A tyrosine on a β-strand sits in the middle of this site, offering both an aromatic face and a hydroxyl, with an arginine and several aliphatic side chains nearby. The target is a DUF1830 domain-containing protein from Pleurocapsales, and the binder is an antibody Fv. All the structures and binding effects below are predicted by computation, and none has been measured.

Target sequence: MPLNEQVVIDQTVNNMLCYYVNSTSKTQLIQVTDDLKVYWKKIVFPQQRILFEAVPEFKLEIQNNQPENIRVTKTILCQKLKVN

Starting Fv: VH: QVQLLESGGKLVKPGGSLRLSCAASGFTISSVEMIWIRQAPGKGLEWISYIIYYDDEKIYADSLMGRFTISRDNAKNSLYLQMNSLRTEDTAVYYCARTEIGKDKRRQFFRMTDHWGQGTLVTVSS VL: DIVMTQSPLSLPVTPGEPASISCRSSQSLLQSDGNTYLEWYLQKPGQSPQLLIYLGSYRFSGVPDRFSGSGSGTDFTLKISRVEAEDAGVYYCMQALNVRFTFGGGTKVEIK

Numbering runs sequentially along each chain, without an antibody scheme. That tyrosine is target Y19, initially surrounded by the heavy-chain loops, while the light-chain loops gather around target Q47 and R49. Each round modifies the best design so far, the parent.

Round 1 combines heavy-chain I52V and E57W in CDR-H2. I52 rests against target V21, while E57 hydrogen-bonds to target S23 and pairs with K74. The variant scores below the parent. It cannot be placed reliably on the target, so its contacts are unknown. A shorter aliphatic group or a bulky ring replacing an acid could each be responsible.

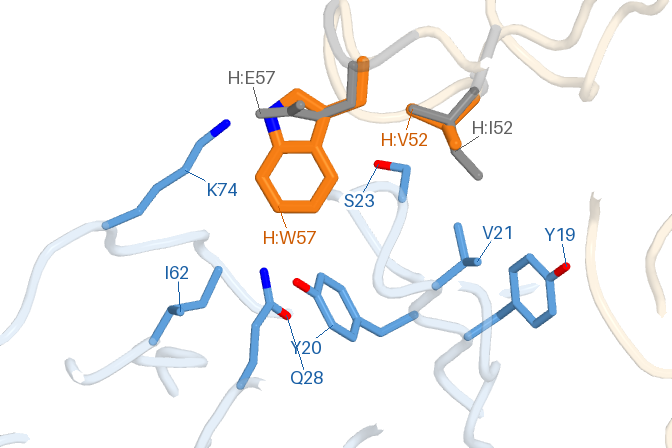
Heavy-chain I52V and E57W near target V21, S23 and K74, with old side chains gray, new ones orange and target residues blue. In every panel, a dashed line is a polar contact in that particular model; a bond that most other predictions lack is treated as absent in the text.

Round 2 tries heavy-chain E33G in CDR-H1 and I101L in CDR-H3. E33 hydrogen-bonds to target Y19, and I101 lies against Y19 and V83. The pair is predicted to be damaging, and again no trustworthy pose emerges. Glycine cannot supply that side-chain hydrogen bond, a plausible cost, though leucine may contribute.

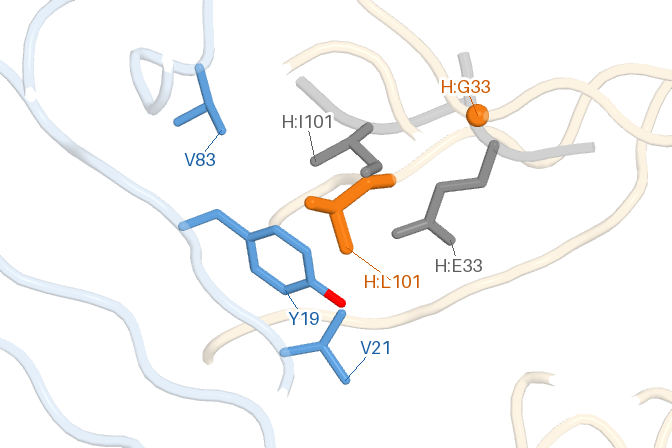
Heavy-chain E33G and I101L with target Y19, V21 and V83.

Round 3 makes heavy-chain E33D and light-chain S32D. E33 is the partner of target Y19, and S32, in CDR-L1, only grazes target K42. This design scores above the parent and replaces it. D33 keeps the hydrogen bond with a shorter side chain, and D32 forms a salt bridge with K42. Light-chain V99 and F101 settle against target R49, while heavy-chain D55 loses its bridge to target K74. The new charge pair is an appealing explanation, but neither substitution is tested alone.

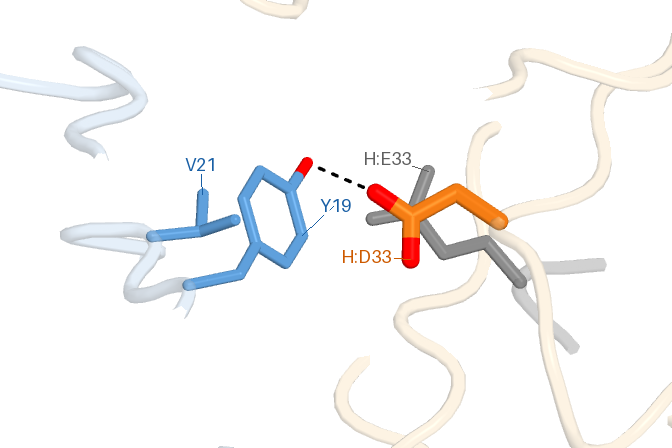
Heavy-chain E33D beside target Y19 and V21.

Round 4 is heavy-chain Y53F. This CDR-H2 tyrosine leans on target Y19 and, in the current parent, hydrogen-bonds to the backbone of target K82. Removing its hydroxyl is predicted to be advantageous, and F53 is carried forward. The ring still meets Y19, and CDR-H3 shifts: heavy-chain Q108 reaches target L17, and F110 reaches Y19 and R49. Perhaps the lost hydrogen bond did not repay the cost of taking the hydroxyl out of water.

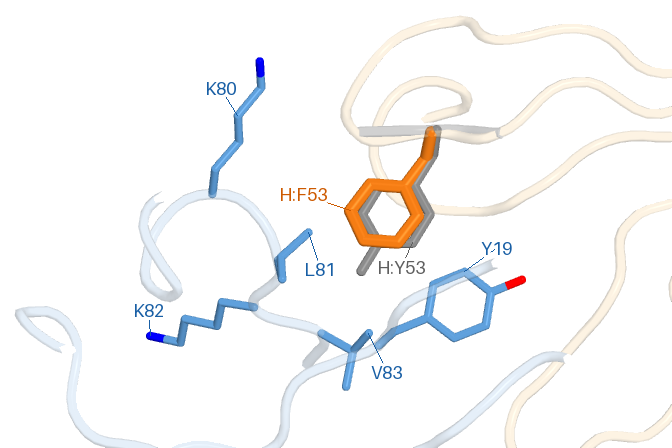
Heavy-chain Y53F with target Y19, L81, K82 and V83.

Round 5 pairs heavy-chain Q108V with light-chain F101N in CDR-L3. Q108 touches target L17, and F101 lies against target R49. The result scores far below the parent. V108 has no lasting contact and N101 only brushes R49. Both side chains are shorter, and asparagine lacks the broad face that suits an arginine, so lost packing is the likely cause.

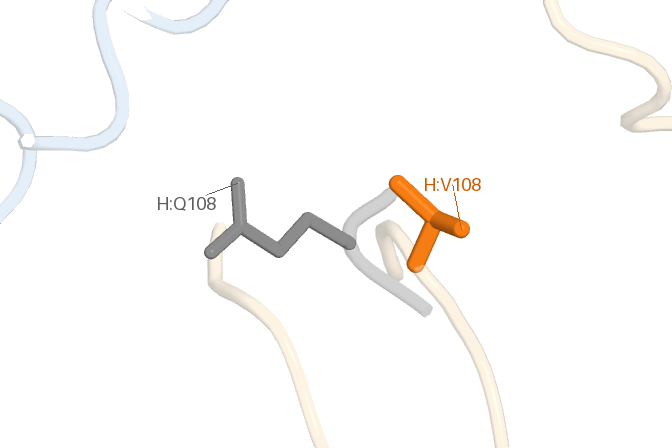
Heavy-chain Q108V, with the old binder laid onto the new pose and no target residue near enough to draw.

Round 6 tests heavy-chain F110Y, in a CDR-H3 ring that contacts target Y19, R49, I50 and L51. The substitution is predicted to be damaging. Y110 retains only a faint contact with L51, and heavy-chain R111 moves close to the similarly charged R49. The hydroxyl probably fits poorly in this snug spot, displacing the ring.

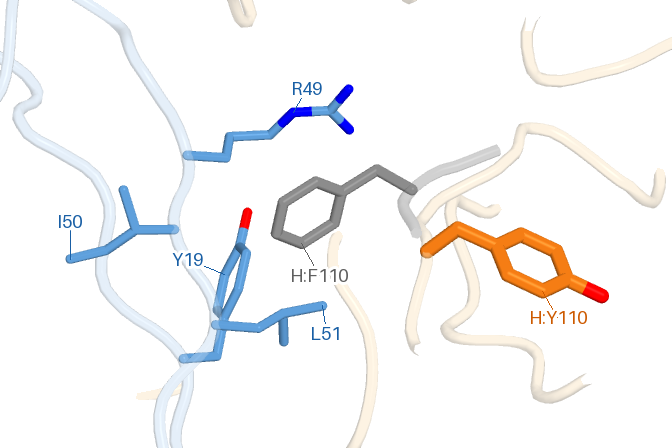
Heavy-chain F110Y with target Y19, R49, I50 and L51.

Round 7 makes heavy-chain F110G, removing the same ring from target Y19, R49, I50 and L51. This scores far below the parent. G110 makes no persistent contact, although heavy-chain F109 picks up L51. With round 6, this suggests that this parent depends on a nonpolar ring here. Glycine may also loosen the loop.

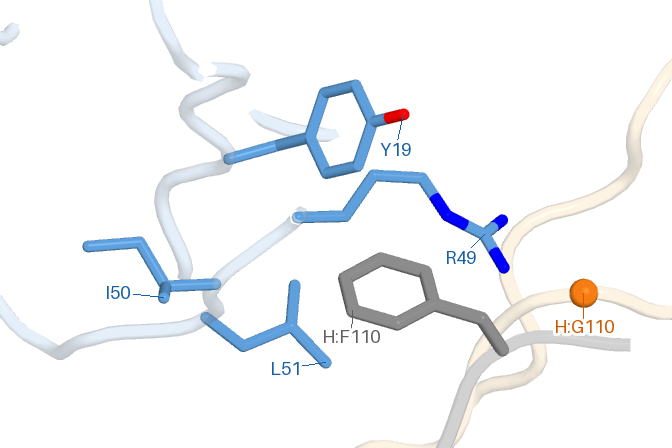
Heavy-chain F110G with target Y19, R49, I50 and L51.

Round 8 combines heavy-chain R111Y with light-chain A96I. R111 has no stable target contact in this parent, and A96 hydrogen-bonds to target R49 through its backbone. The combination is predicted to be advantageous and becomes the parent. Y111 lies against R49 and L51 and hydrogen-bonds to the L51 backbone, while I96 preserves its backbone bond. Heavy-chain Y50 now bonds to R49, K103 pairs with target E53, and F110 leaves Y19. A neutral ring plausibly suits the neighborhood of R49 better than another cation, though I96 may share the credit.

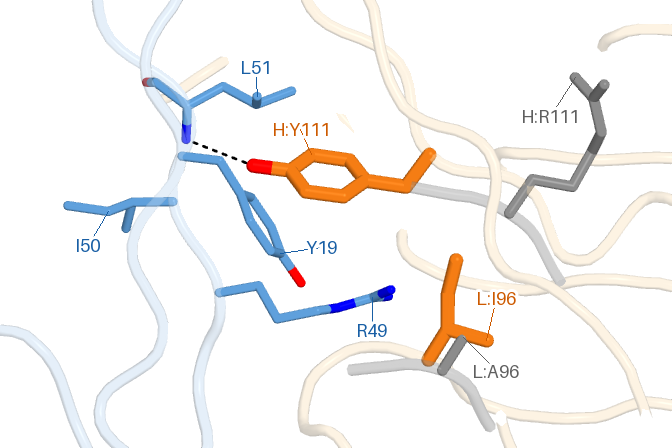
Heavy-chain R111Y and light-chain A96I with target Y19, R49 and L51.

Round 9 introduces heavy-chain F53L and G102H. F53 rests on target Y19, and G102 skims target L17 and L51. The predicted damage is large. L53 still touches Y19, but H102 finds no regular partner, and heavy-chain K103 loses its bridge to target E53. Leucine may replace the ring imperfectly, or histidine may distort CDR-H3 where glycine allowed a close approach.

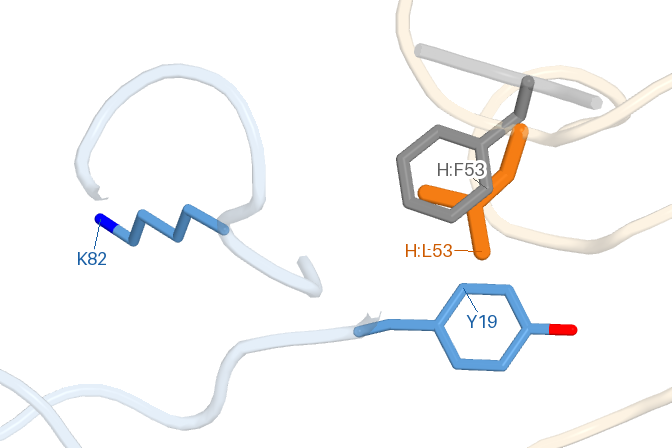
Heavy-chain F53L with target Y19 and K82.

Round 10 makes heavy-chain F109Y and Y111Q. F109 covers target L17, L51, F52 and E53, while Y111 contacts target R49 and L51. The design scores below the parent. Y109 gains a hydrogen bond to E53 but leaves F52, and Q111 bonds to R49 but loses the L51 backbone bond. The new polar contacts apparently do not compensate for what is given up.

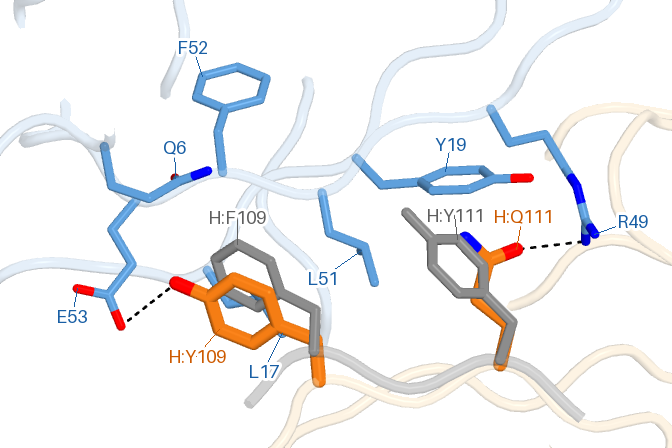
Heavy-chain F109Y and Y111Q with target L17, R49, L51, F52 and E53.

Round 11 tries heavy-chain K103L and R107H in CDR-H3. K103 forms the salt bridge with target E53, whereas R107 has no consistent contact. Together they are predicted to be strongly damaging. Neither new residue engages the target, heavy-chain F109 leaves target F52, and Y111 loses its backbone partner. Removing the charge pair may unsettle the loop, although an effect of H107 cannot be excluded.

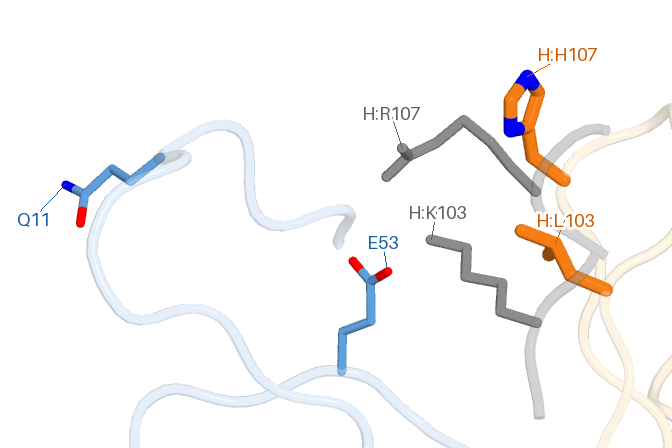
Heavy-chain K103L and R107H with target Q11 and E53.

Round 12 brings heavy-chain I52L and Y54W. I52 touches target V21, and Y54 lies across target Y19, Y20 and L81 while hydrogen-bonding to the V21 backbone. This variant scores far below the parent, and its pose is too uncertain to interpret. Tryptophan is bulkier and lacks the hydroxyl, and leucine branches differently, so either might spoil a close fit.

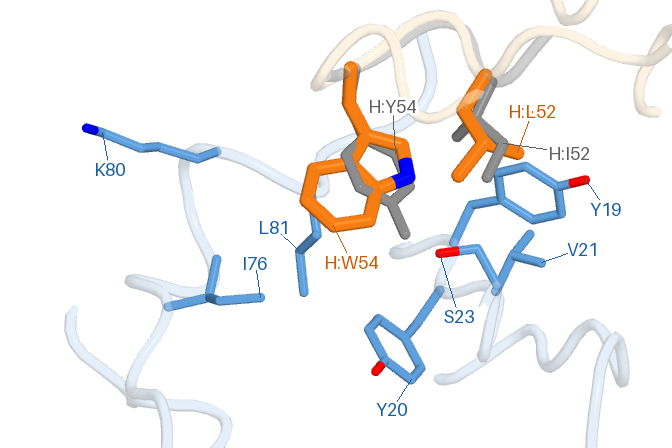
Heavy-chain I52L and Y54W with target Y19, Y20, V21 and L81.

Round 13 makes heavy-chain D33E and light-chain D32S, restoring the starting residues. D33 hydrogen-bonds to target Y19, and D32 pairs with target K42. The reversal is predicted to be very damaging. E33 touches Y19 without the hydrogen bond, and S32 offers K42 only a neutral hydrogen bond. This agrees with round 3 in favoring the aspartates as a pair, without separating their contributions.

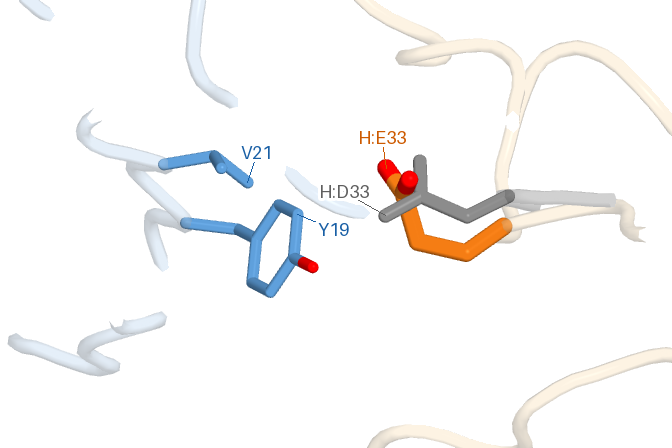
Heavy-chain D33E with target Y19 and V21.

Round 14 combines heavy-chain Y50T and I101L. Y50, in CDR-H2, hydrogen-bonds to target Y19 and R49, and I101 contacts target Y19, L51 and V83. The outcome falls far below the parent. L101 keeps the same neighbors, whereas T50 no longer reaches the target. That points toward the lost tyrosine, but I101L also featured in round 2 and may carry its own cost.

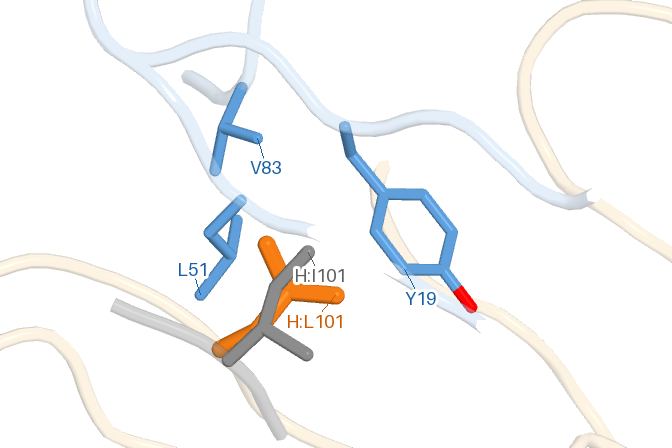
Heavy-chain I101L with target Y19, L51 and V83.

Round 15 tests heavy-chain I59T and I101K. I59, in CDR-H2, lightly touches target S23 and Q47, while I101 sits among target Y19, L51 and V83. A large loss is predicted. T59 gains a hydrogen bond to Q47 and K101 keeps the same neighbors, so the contacts alone do not explain it. One possibility is that lysine brings an unpaired charge into a hydrophobic patch.

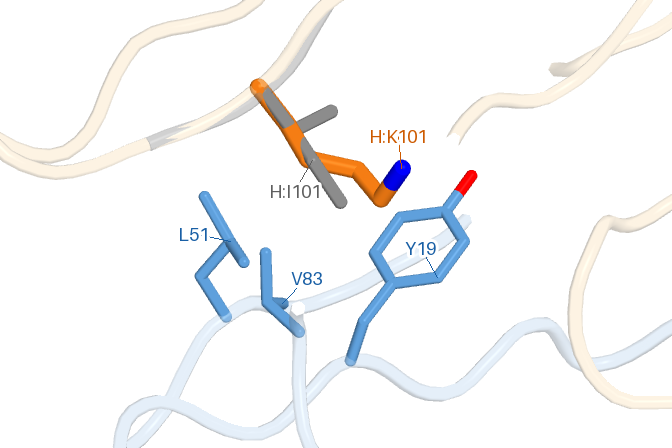
Heavy-chain I101K with target Y19, L51 and V83.

The best design overall comes from round 8, carrying heavy-chain E33D, Y53F and R111Y with light-chain S32D and A96I. It scores far above the start, and its interface is predicted with confidence.

Final Fv: VH: QVQLLESGGKLVKPGGSLRLSCAASGFTISSVDMIWIRQAPGKGLEWISYIIFYDDEKIYADSLMGRFTISRDNAKNSLYLQMNSLRTEDTAVYYCARTEIGKDKRRQFFYMTDHWGQGTLVTVSS VL: DIVMTQSPLSLPVTPGEPASISCRSSQSLLQDDGNTYLEWYLQKPGQSPQLLIYLGSYRFSGVPDRFSGSGSGTDFTLKISRVEAEDAGVYYCMQILNVRFTFGGGTKVEIK

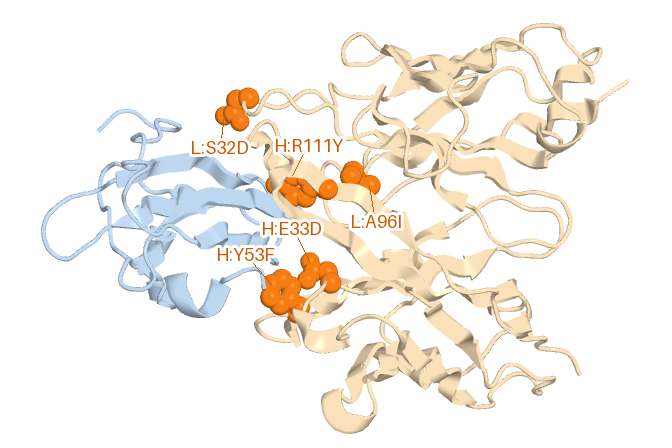
The final complex, with the target pale blue, the binder pale orange and side chains that differ from the start as orange spheres.

The predictions favor surrounding target Y19 with both hydrogen bonds and nonpolar surface: a short acid at heavy-chain 33, tyrosines at 50 and 54, phenylalanine at 53 and isoleucine at 101, with I52 covering neighboring target V21. Around target R49 and L51 they favor neutral rings, namely heavy-chain F109 and Y111 and light-chain F101, while light-chain I96 and V99 bond through their backbones to target R49 and Q47. Heavy-chain F110 is worth keeping, although its evidence comes from an earlier parent. At the edges, the favored designs match charges, with light-chain D32 facing target K42 and heavy-chain K103 facing target E53.

The predictions disfavor shrinking the contact rings, removing those charge pairs, or adding hydroxyls to the interface phenylalanines, and they hint against positive charge beside target R49 or the L51 and V83 patch. Most substitutions come in pairs, so the firmest single-position lessons are the modelled preferences for phenylalanine at heavy-chain 53 and 110.